# Fitting a minibinder to head decoration protein D

A threonine sits on a strand of bacteriophage lambda head decoration protein D from Desulfoluna, offering a partner both its backbone and its hydroxyl group for hydrogen bonding. Our starting design, a 67-residue minibinder, lies across it. Every structure and outcome here is computed rather than measured, so real binding may differ.

Target sequence, possibly one domain of the protein: MQQMIKHGDVIKDRAFLGDHPVITMSGILKQGRAYVAGEVLGQVTADKKLTGLAPAASDGTQAAMAILAGDVDATASDEPCVIVAHAEAVAEGLVWPEGITAVQKAAAVAQLQAVGIYVK

Starting binder: SINYREVEVTVELSDGSEKTVTFYISEDGNDYYSEDEYISLTKVGDVFYLLLRHDGKSYLYKLEGLQ

In silico complex, binder last:
């Protein structure tokens, strides 16, 4: 054992992940608003930056591909973030864009499954 | 060859109890791993973040003081 460090600060605890092992990655949330843990995210194809799922868009963000792991305030600038890239997700804990329809949500769930995020 | 240092971190759970987890960081800080399937590490800039799953809850910790 070469180092011991004590930490006590929880950024967020959320019941949106199941018992399956989780893979996290870094990403960039595009400037625009504040985000909360559990938000379903899409990715802008051109610059690979992340936004909330936007089912009516055509820039790539209409396709769900990740879940935000912690709260991030990107109101004033693009912000680094931690995303869940592979997991079992708990549907009741996910945060969806306002106005999403049942059909759009079902499509997003299928998209998450295609990238290795299984919604139960 | 890559040399890893062992790091122990103690974090507080939502019920007030503590949990100690172990992971490994390379000398340059760019390679890191854990043998515990209930944790996942991600480096954002120069800061490590720890995702921990315990008793049906998920916690994300910002690990201050690591390189």
């Amino acid at each position: 054992m070469q180092q011991m460090i004590k930490h006590g600060d929880v950024i967020k605890d959320r019941a949106f992940l199941g018992d399956h092992p989780v893979i996290t990655m870094s990403g960039i949330l595009k400037q625009g608003r504040a985000y909360v843990a559990g938000e379903v995210l899409g990715q802008v194809t051109a610059d690979k930056k992340l936004t909330g799922l936007a089912p009516a868009a055509s820039d790539g963000t209409q396709a769900a591909m990740a879940i935000l792991a912690g709260d991030v305030d990107a109101t004033a600038s693009d912000e680094p973030c931690v995303i869940v890239a592979h997991a079992e997700a708990v549907a009741e804990g996910l945060v969806w864009p306002e106005g999403i329809t049942a059909v759009q949500k079902a499509a997003a769930v299928a998209q998450l499954q295609a990238v290795g995020i299984y919604v139960k | 060859s890559i040399n890893y240092r062992e790091v122990e971190v103690t974090v507080e759970l939502s019920d007030g109890s503590e949990k100690t987890v172990t992971f490994y960081i390379s000398e340059d800080g760019n390679d890191y791993y854990s043998e515990d399937e209930y944790i996942s590490l991600t480096k954002v800039g120069d800061v490590f973040y720890l995702l921990l799953r315990h008793d049906g809850k998920s916690y994300l910790y910002k690990l201050e003081g690591l390189q």

Each round makes substitutions in the current lead, the best design so far, and is judged against it.

## Round 1: p.Leu41His

The binder's Leu41, on strand 3, only grazes target Thr24. Histidine here is predicted to diminish binding and is dropped. The variant has no reliable modelled placement, and so faint a contact does not explain why.

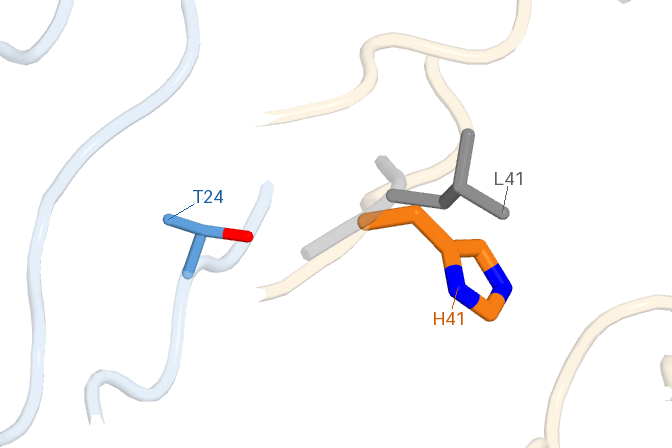
The p.Leu41His site, with the old side chain in gray, the new one in orange and target Thr24 in blue. Only one of the repeated predictions is pictured each time, with dashes for its possible hydrogen bonds; only those that persist from model to model count as bonds in the text.

## Round 2: p.Glu6Gln + p.Lys43Tyr + p.Lys62Arg

These binder residues, on strands 1, 3 and 5, brush target Met1, Ser26 and His7, respectively. Predicted binding is about the same, so the current lead stands. The replacements also stay on the fringe, probably too peripheral to matter much.

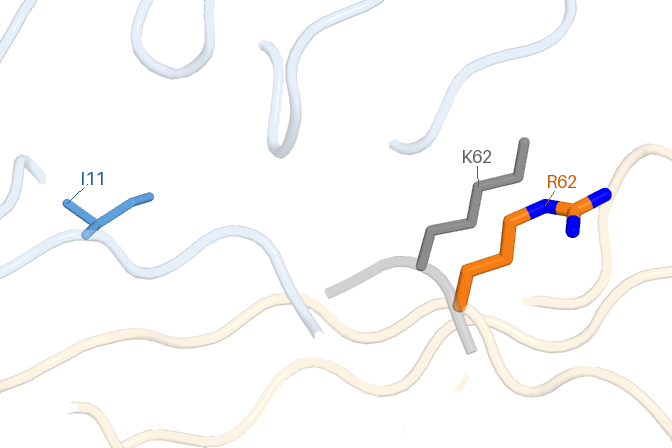
The p.Lys62Arg substitution, drawn with target Ile11.

## Round 3: p.Glu8Arg

Glu8, on binder strand 1, rests against target Met1 and pairs backbones with target Gln3. Reversing its charge is expected to make little difference, and the change is not kept. Arg8 hydrogen-bonds to target Gln2 and retains the backbone pairing, which may be indifferent to side-chain charge.

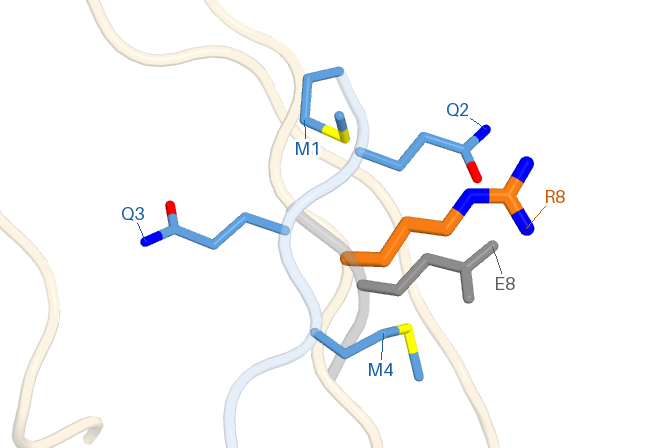
The p.Glu8Arg substitution beside target Met1 through Met4.

## Round 4: p.Ser58Thr

On binder strand 5, Ser58 just reaches target Leu17. The threonine variant is expected to be a stronger binder and becomes the current lead.

Thr58 now packs against that leucine, probably because it adds a methyl group while keeping the hydroxyl. Elsewhere, binder Leu60 gains contact with target Ile11, and binder Arg53 trades a hydrogen bond to the target's His20 backbone for a salt bridge with its Asp19.

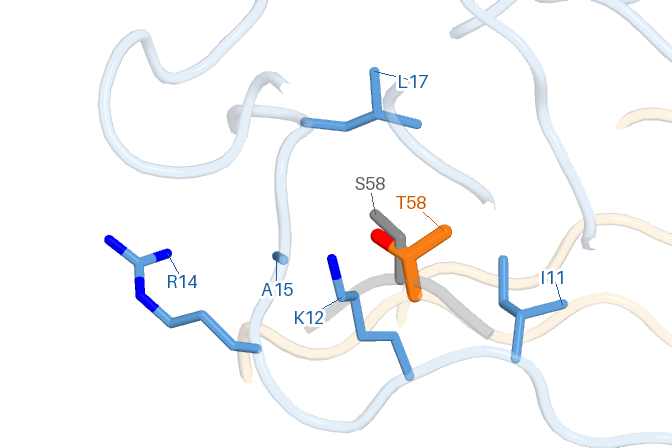
The p.Ser58Thr substitution with target Arg14, Ala15 and Leu17.

## Round 5: p.Leu60Ile

Leu60, also on binder strand 5, nestles against target Ile11, Ala69 and Val82. Isoleucine is predicted to diminish binding, so leucine stays. No dependable complex emerges. Both side chains are hydrophobic and equal in size, which suggests that branching nearer the backbone fits this spot poorly.

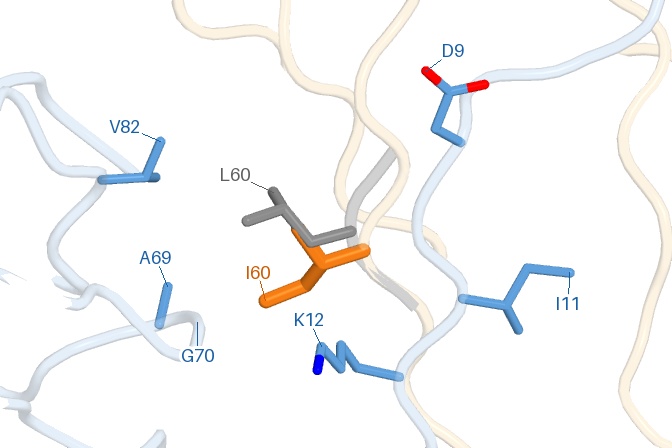
The p.Leu60Ile substitution among target Ile11, Ala69 and Val82.

## Round 6: p.Glu12Gln + p.Ser14Tyr + p.Thr42Asp

Binder Glu12 (strand 1) and Ser14 (a loop) skim target Val10 and Asp13. Thr42, on binder strand 3, hydrogen-bonds to the backbone and side chain of target Thr24 and lies against target Thr24 through Ser26.

The variant is expected to be a far weaker binder and is discarded. Its placement is uncertain. Burying aspartate's charge against the target strand is a plausible cause, though the substitutions cannot be separated.

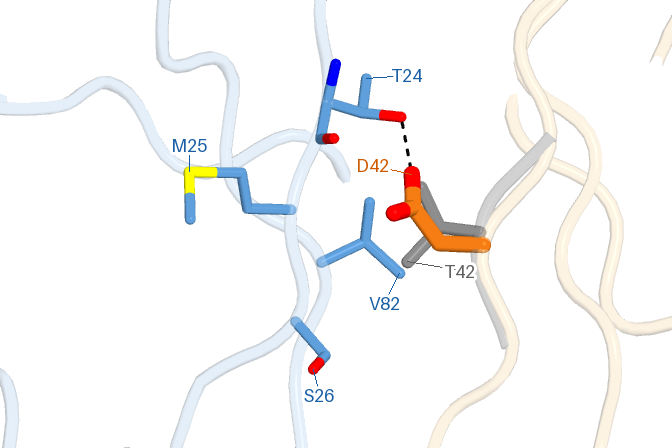
The p.Thr42Asp substitution with target Thr24, Met25, Ser26 and Val82.

## Round 7: p.Arg5Gln

Arg5, on binder strand 1, lightly touches target Met1 and Gln3. Glutamine leaves predicted binding essentially unchanged and is not adopted. It makes no lasting target contact, suggesting that this position contributes little.

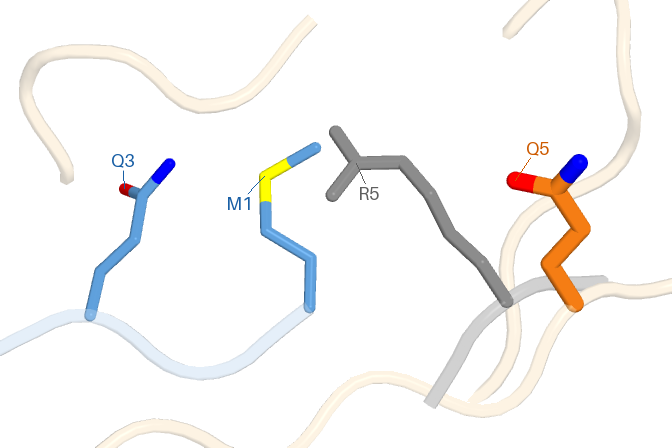
The p.Arg5Gln substitution with target Met1 and Gln3.

## Round 8: p.Arg5Leu + p.Thr42Met + p.Lys57Ala

Binder Arg5 skirts the target's N-terminus, binder Thr42 bonds to target Thr24, and Lys57 on binder strand 5 leans on target Asp13. Together, the substitutions are predicted to diminish binding sharply, and none is kept. No convincing bound arrangement appears. Methionine lacks threonine's hydroxyl, but the other changes could also contribute.

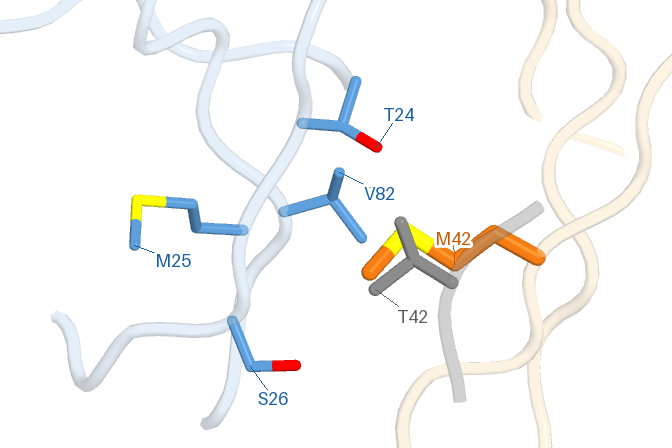
The p.Thr42Met substitution beside target Thr24, Met25, Ser26 and Val82.

## Round 9: p.Thr10Asn + p.Glu37Asp + p.Leu60Ala

Thr10 on binder strand 1 pairs backbones with target Ile5, and Glu37 in a binder loop meets target Pro21. Binder Leu60 covers target Ile11, Ala69 and Val82.

A much weaker binder is expected, so the current lead holds. The new contacts cannot be trusted. Alanine may leave the hydrophobic patch underfilled, consistent with the shape sensitivity in round 5, although its effect is not isolated.

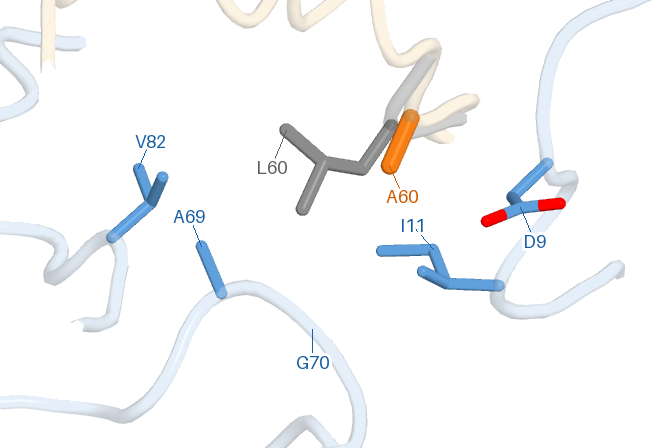
The p.Leu60Ala substitution, overlaid on the earlier design's pose, with target Ile11, Ala69 and Val82.

## Round 10: p.Thr42Tyr

Binder Thr42, the hydrogen-bonding partner of target Thr24, now changes alone. Tyrosine is predicted to diminish binding greatly and is rejected. The binder finds no well-defined position on the target. Alongside the aspartate and methionine variants, this suggests a need for a small, neutral side chain with its hydroxyl near the backbone.

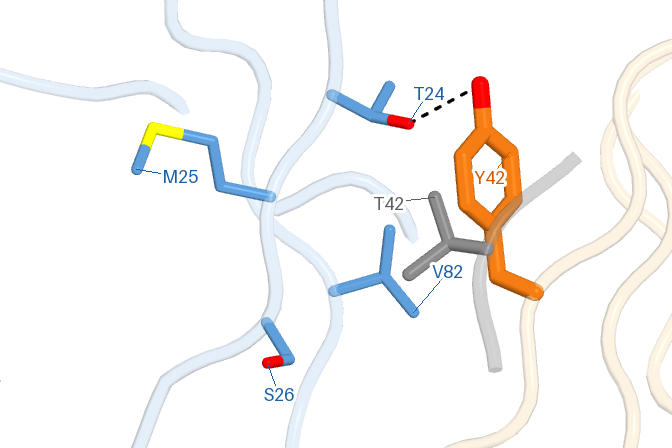
The p.Thr42Tyr substitution with target Thr24 through Ser26 and Val82.

## Round 11: p.Arg53Gln

Arg53, on binder strand 4, hydrogen-bonds to the target backbone at Gly18 and Asp19 and forms a salt bridge with the latter. Glutamine is predicted to boost binding, and this variant becomes the current lead.

Gln53 bonds to the target backbone at Gly18, His20 and Val22 and lies against the target's Pro21 and Val22. Binder Tyr38 also settles onto that proline. An amide can both donate and accept hydrogen bonds, which may suit this loop's backbone well enough to outweigh the lost salt bridge.

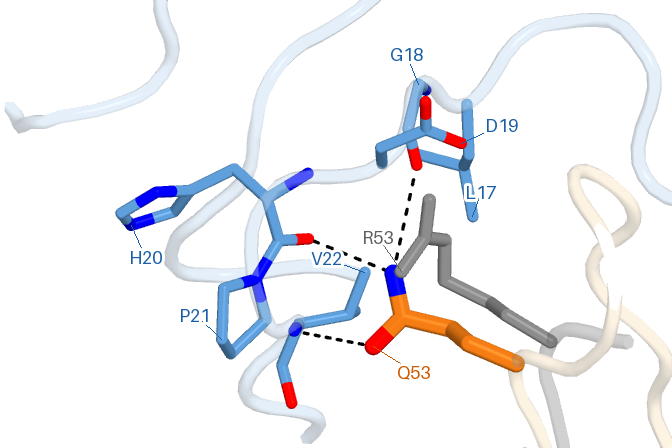
The p.Arg53Gln substitution along the target loop from Leu17 to Val22.

## Round 12: p.Glu8Arg + p.Val44Ala + p.Leu66Val

Binder Glu8 pairs backbones with target Gln3 and Ile5. Val44 on binder strand 3 contacts target Pro80, and Leu66 in the binder's tail contacts target Ile5. The combination is expected to be a stronger binder, and all three substitutions carry forward.

Arg8 only brushes the target's N-terminus, Ala44 sits against target Cys81, and Val66 stays on target Ile5. Binder Glu18 and Thr42 gain packing with target Lys6 and Val82, respectively. Smaller side chains may let the surfaces settle closer, but no single change can claim the credit. Tried alone on the starting design, p.Glu8Arg makes little predicted difference.

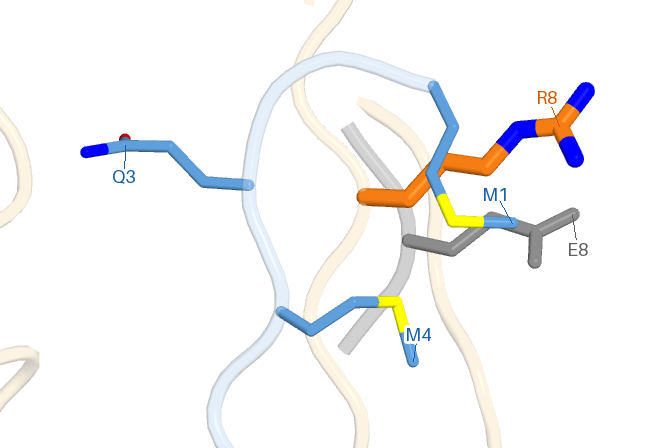
The p.Glu8Arg substitution with target Met1, Gln3 and Met4.

## Round 13: p.Tyr61Lys

Tyr61, on binder strand 5, lies against target Ile11. With lysine, the design is expected to be a weaker binder, so tyrosine remains. Lys61 touches target Asp9 and Ile11, while binder Glu18 loses its salt bridge to target Lys6. A flexible, charged chain probably covers isoleucine less well than an aromatic ring does.

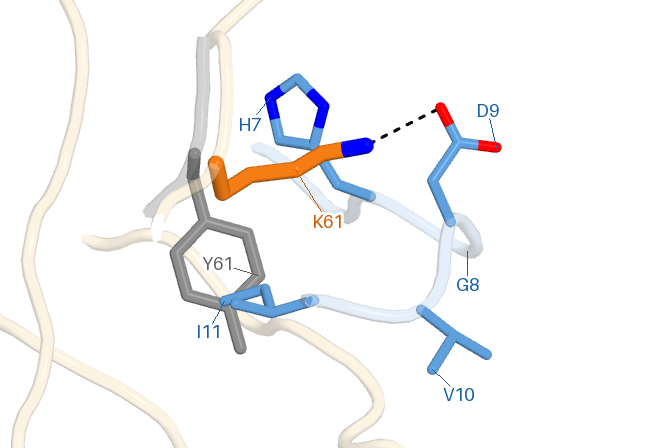
The p.Tyr61Lys substitution beside target His7 through Ile11.

## Round 14: p.Arg8Phe + p.Tyr49Leu + p.Lys57Arg

Binder Arg8 and Lys57 make glancing contact with the target's N-terminus and Asp13, while Tyr49 on binder strand 4 presses on target Val82. This set is predicted to diminish binding severely and is dropped. Without a credible complex, the cause is unclear, though losing the ring against that valine is one candidate.

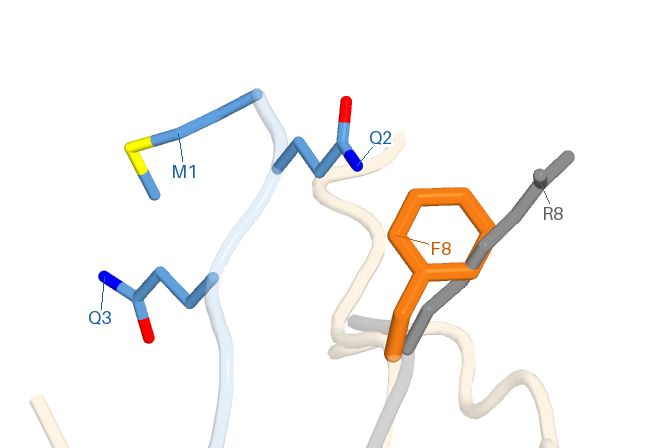
The p.Arg8Phe substitution with target Met1, Gln2 and Gln3.

## Round 15: p.Glu37Asp + p.Ala44Val + p.Val66Leu

These binder residues touch target Pro21, Cys81 and Ile5, respectively. The result is expected to be a weaker binder, leaving the current lead in place.

Asp37 keeps its contact, Val44 returns to target Pro80, and Leu66 merely grazes target Met4. The packing that binder Glu18 and Thr42 gain in round 12 disappears. That supports smaller residues at binder positions 44 and 66, although p.Glu37Asp clouds the comparison.

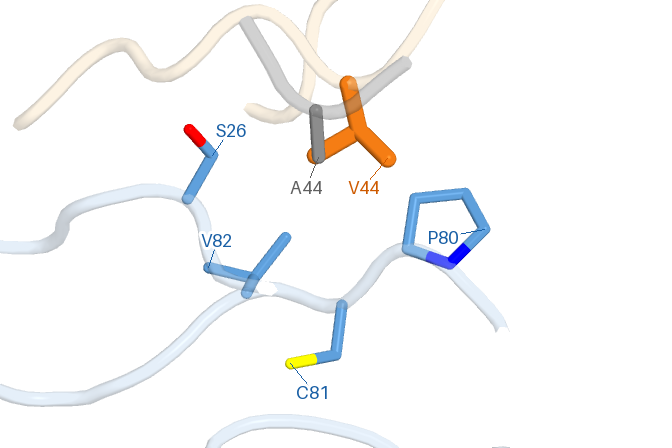
The p.Ala44Val substitution with target Ser26, Pro80, Cys81 and Val82.

## Round 16: p.Glu12Met + p.Ala44Glu + p.Glu64Lys

Binder Glu12 skims target Ile11, binder Ala44 meets target Cys81, and Glu64 in the binder's tail sits near the like-charged target Asp9. The substitutions are predicted to diminish binding heavily and are set aside.

No reliable arrangement is found. Lysine might relieve the charge repulsion, but a long, charged glutamate in alanine's place could cost more. The individual effects remain unresolved.

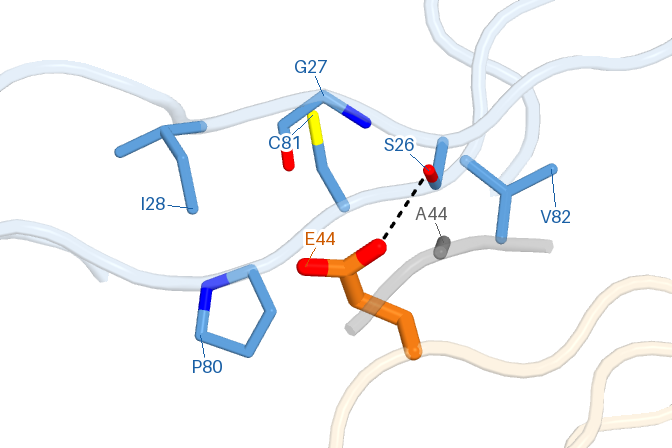
The p.Ala44Glu substitution near target Ser26, Ile28, Pro80 and Cys81.

## What this target wants

The best design comes from round 12 and carries p.Glu8Arg + p.Val44Ala + p.Arg53Gln + p.Ser58Thr + p.Leu66Val. It is expected to be a far stronger binder than the start, and its interface is modelled with confidence.

Final binder: SINYREVRVTVELSDGSEKTVTFYISEDGNDYYSEDEYISLTKAGDVFYLLLQHDGKTYLYKLEGVQ

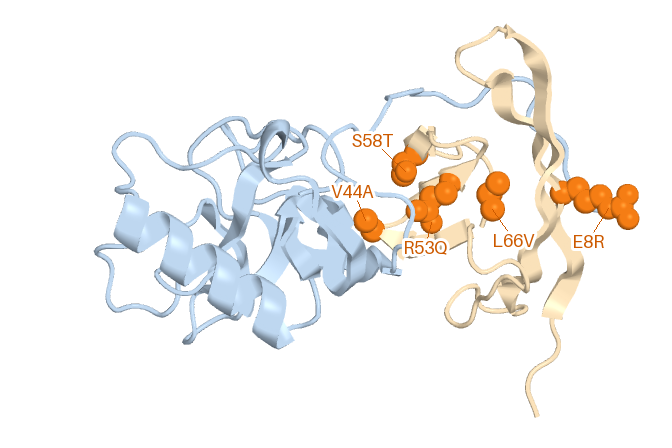
The final complex, with the target in pale blue, the binder in pale orange and side chains that differ from the start as orange spheres.

The predictions favor compact polar side chains where the target offers its backbone. Binder Ser40 and Thr42 hydrogen-bond to target Thr24, and binder Gln53 engages the target loop at His20 and Val22. Binder Thr10 and Thr58 pair backbones with target Ile5 and Arg14 in the final model.

Around these bonds, they favor closely fitted packing. Binder Tyr49 meets target Val82, binder Leu51 meets target Val22 and Thr24, and binder Leu60 meets target Arg14 and Ala69. The binder's Tyr59 and Tyr61 cover target Ile11, while its small Ala44 and Val66 appear to suit target Cys81 and Ile5.

The predictions argue against histidine at binder position 41, a bulky ring at 42, isoleucine at 60 and lysine at 61. More tentatively, since the evidence comes from combined substitutions, they also discourage aspartate or methionine at 42, shrinking Leu60, removing the Tyr49 ring, and adding bulk or charge at 44.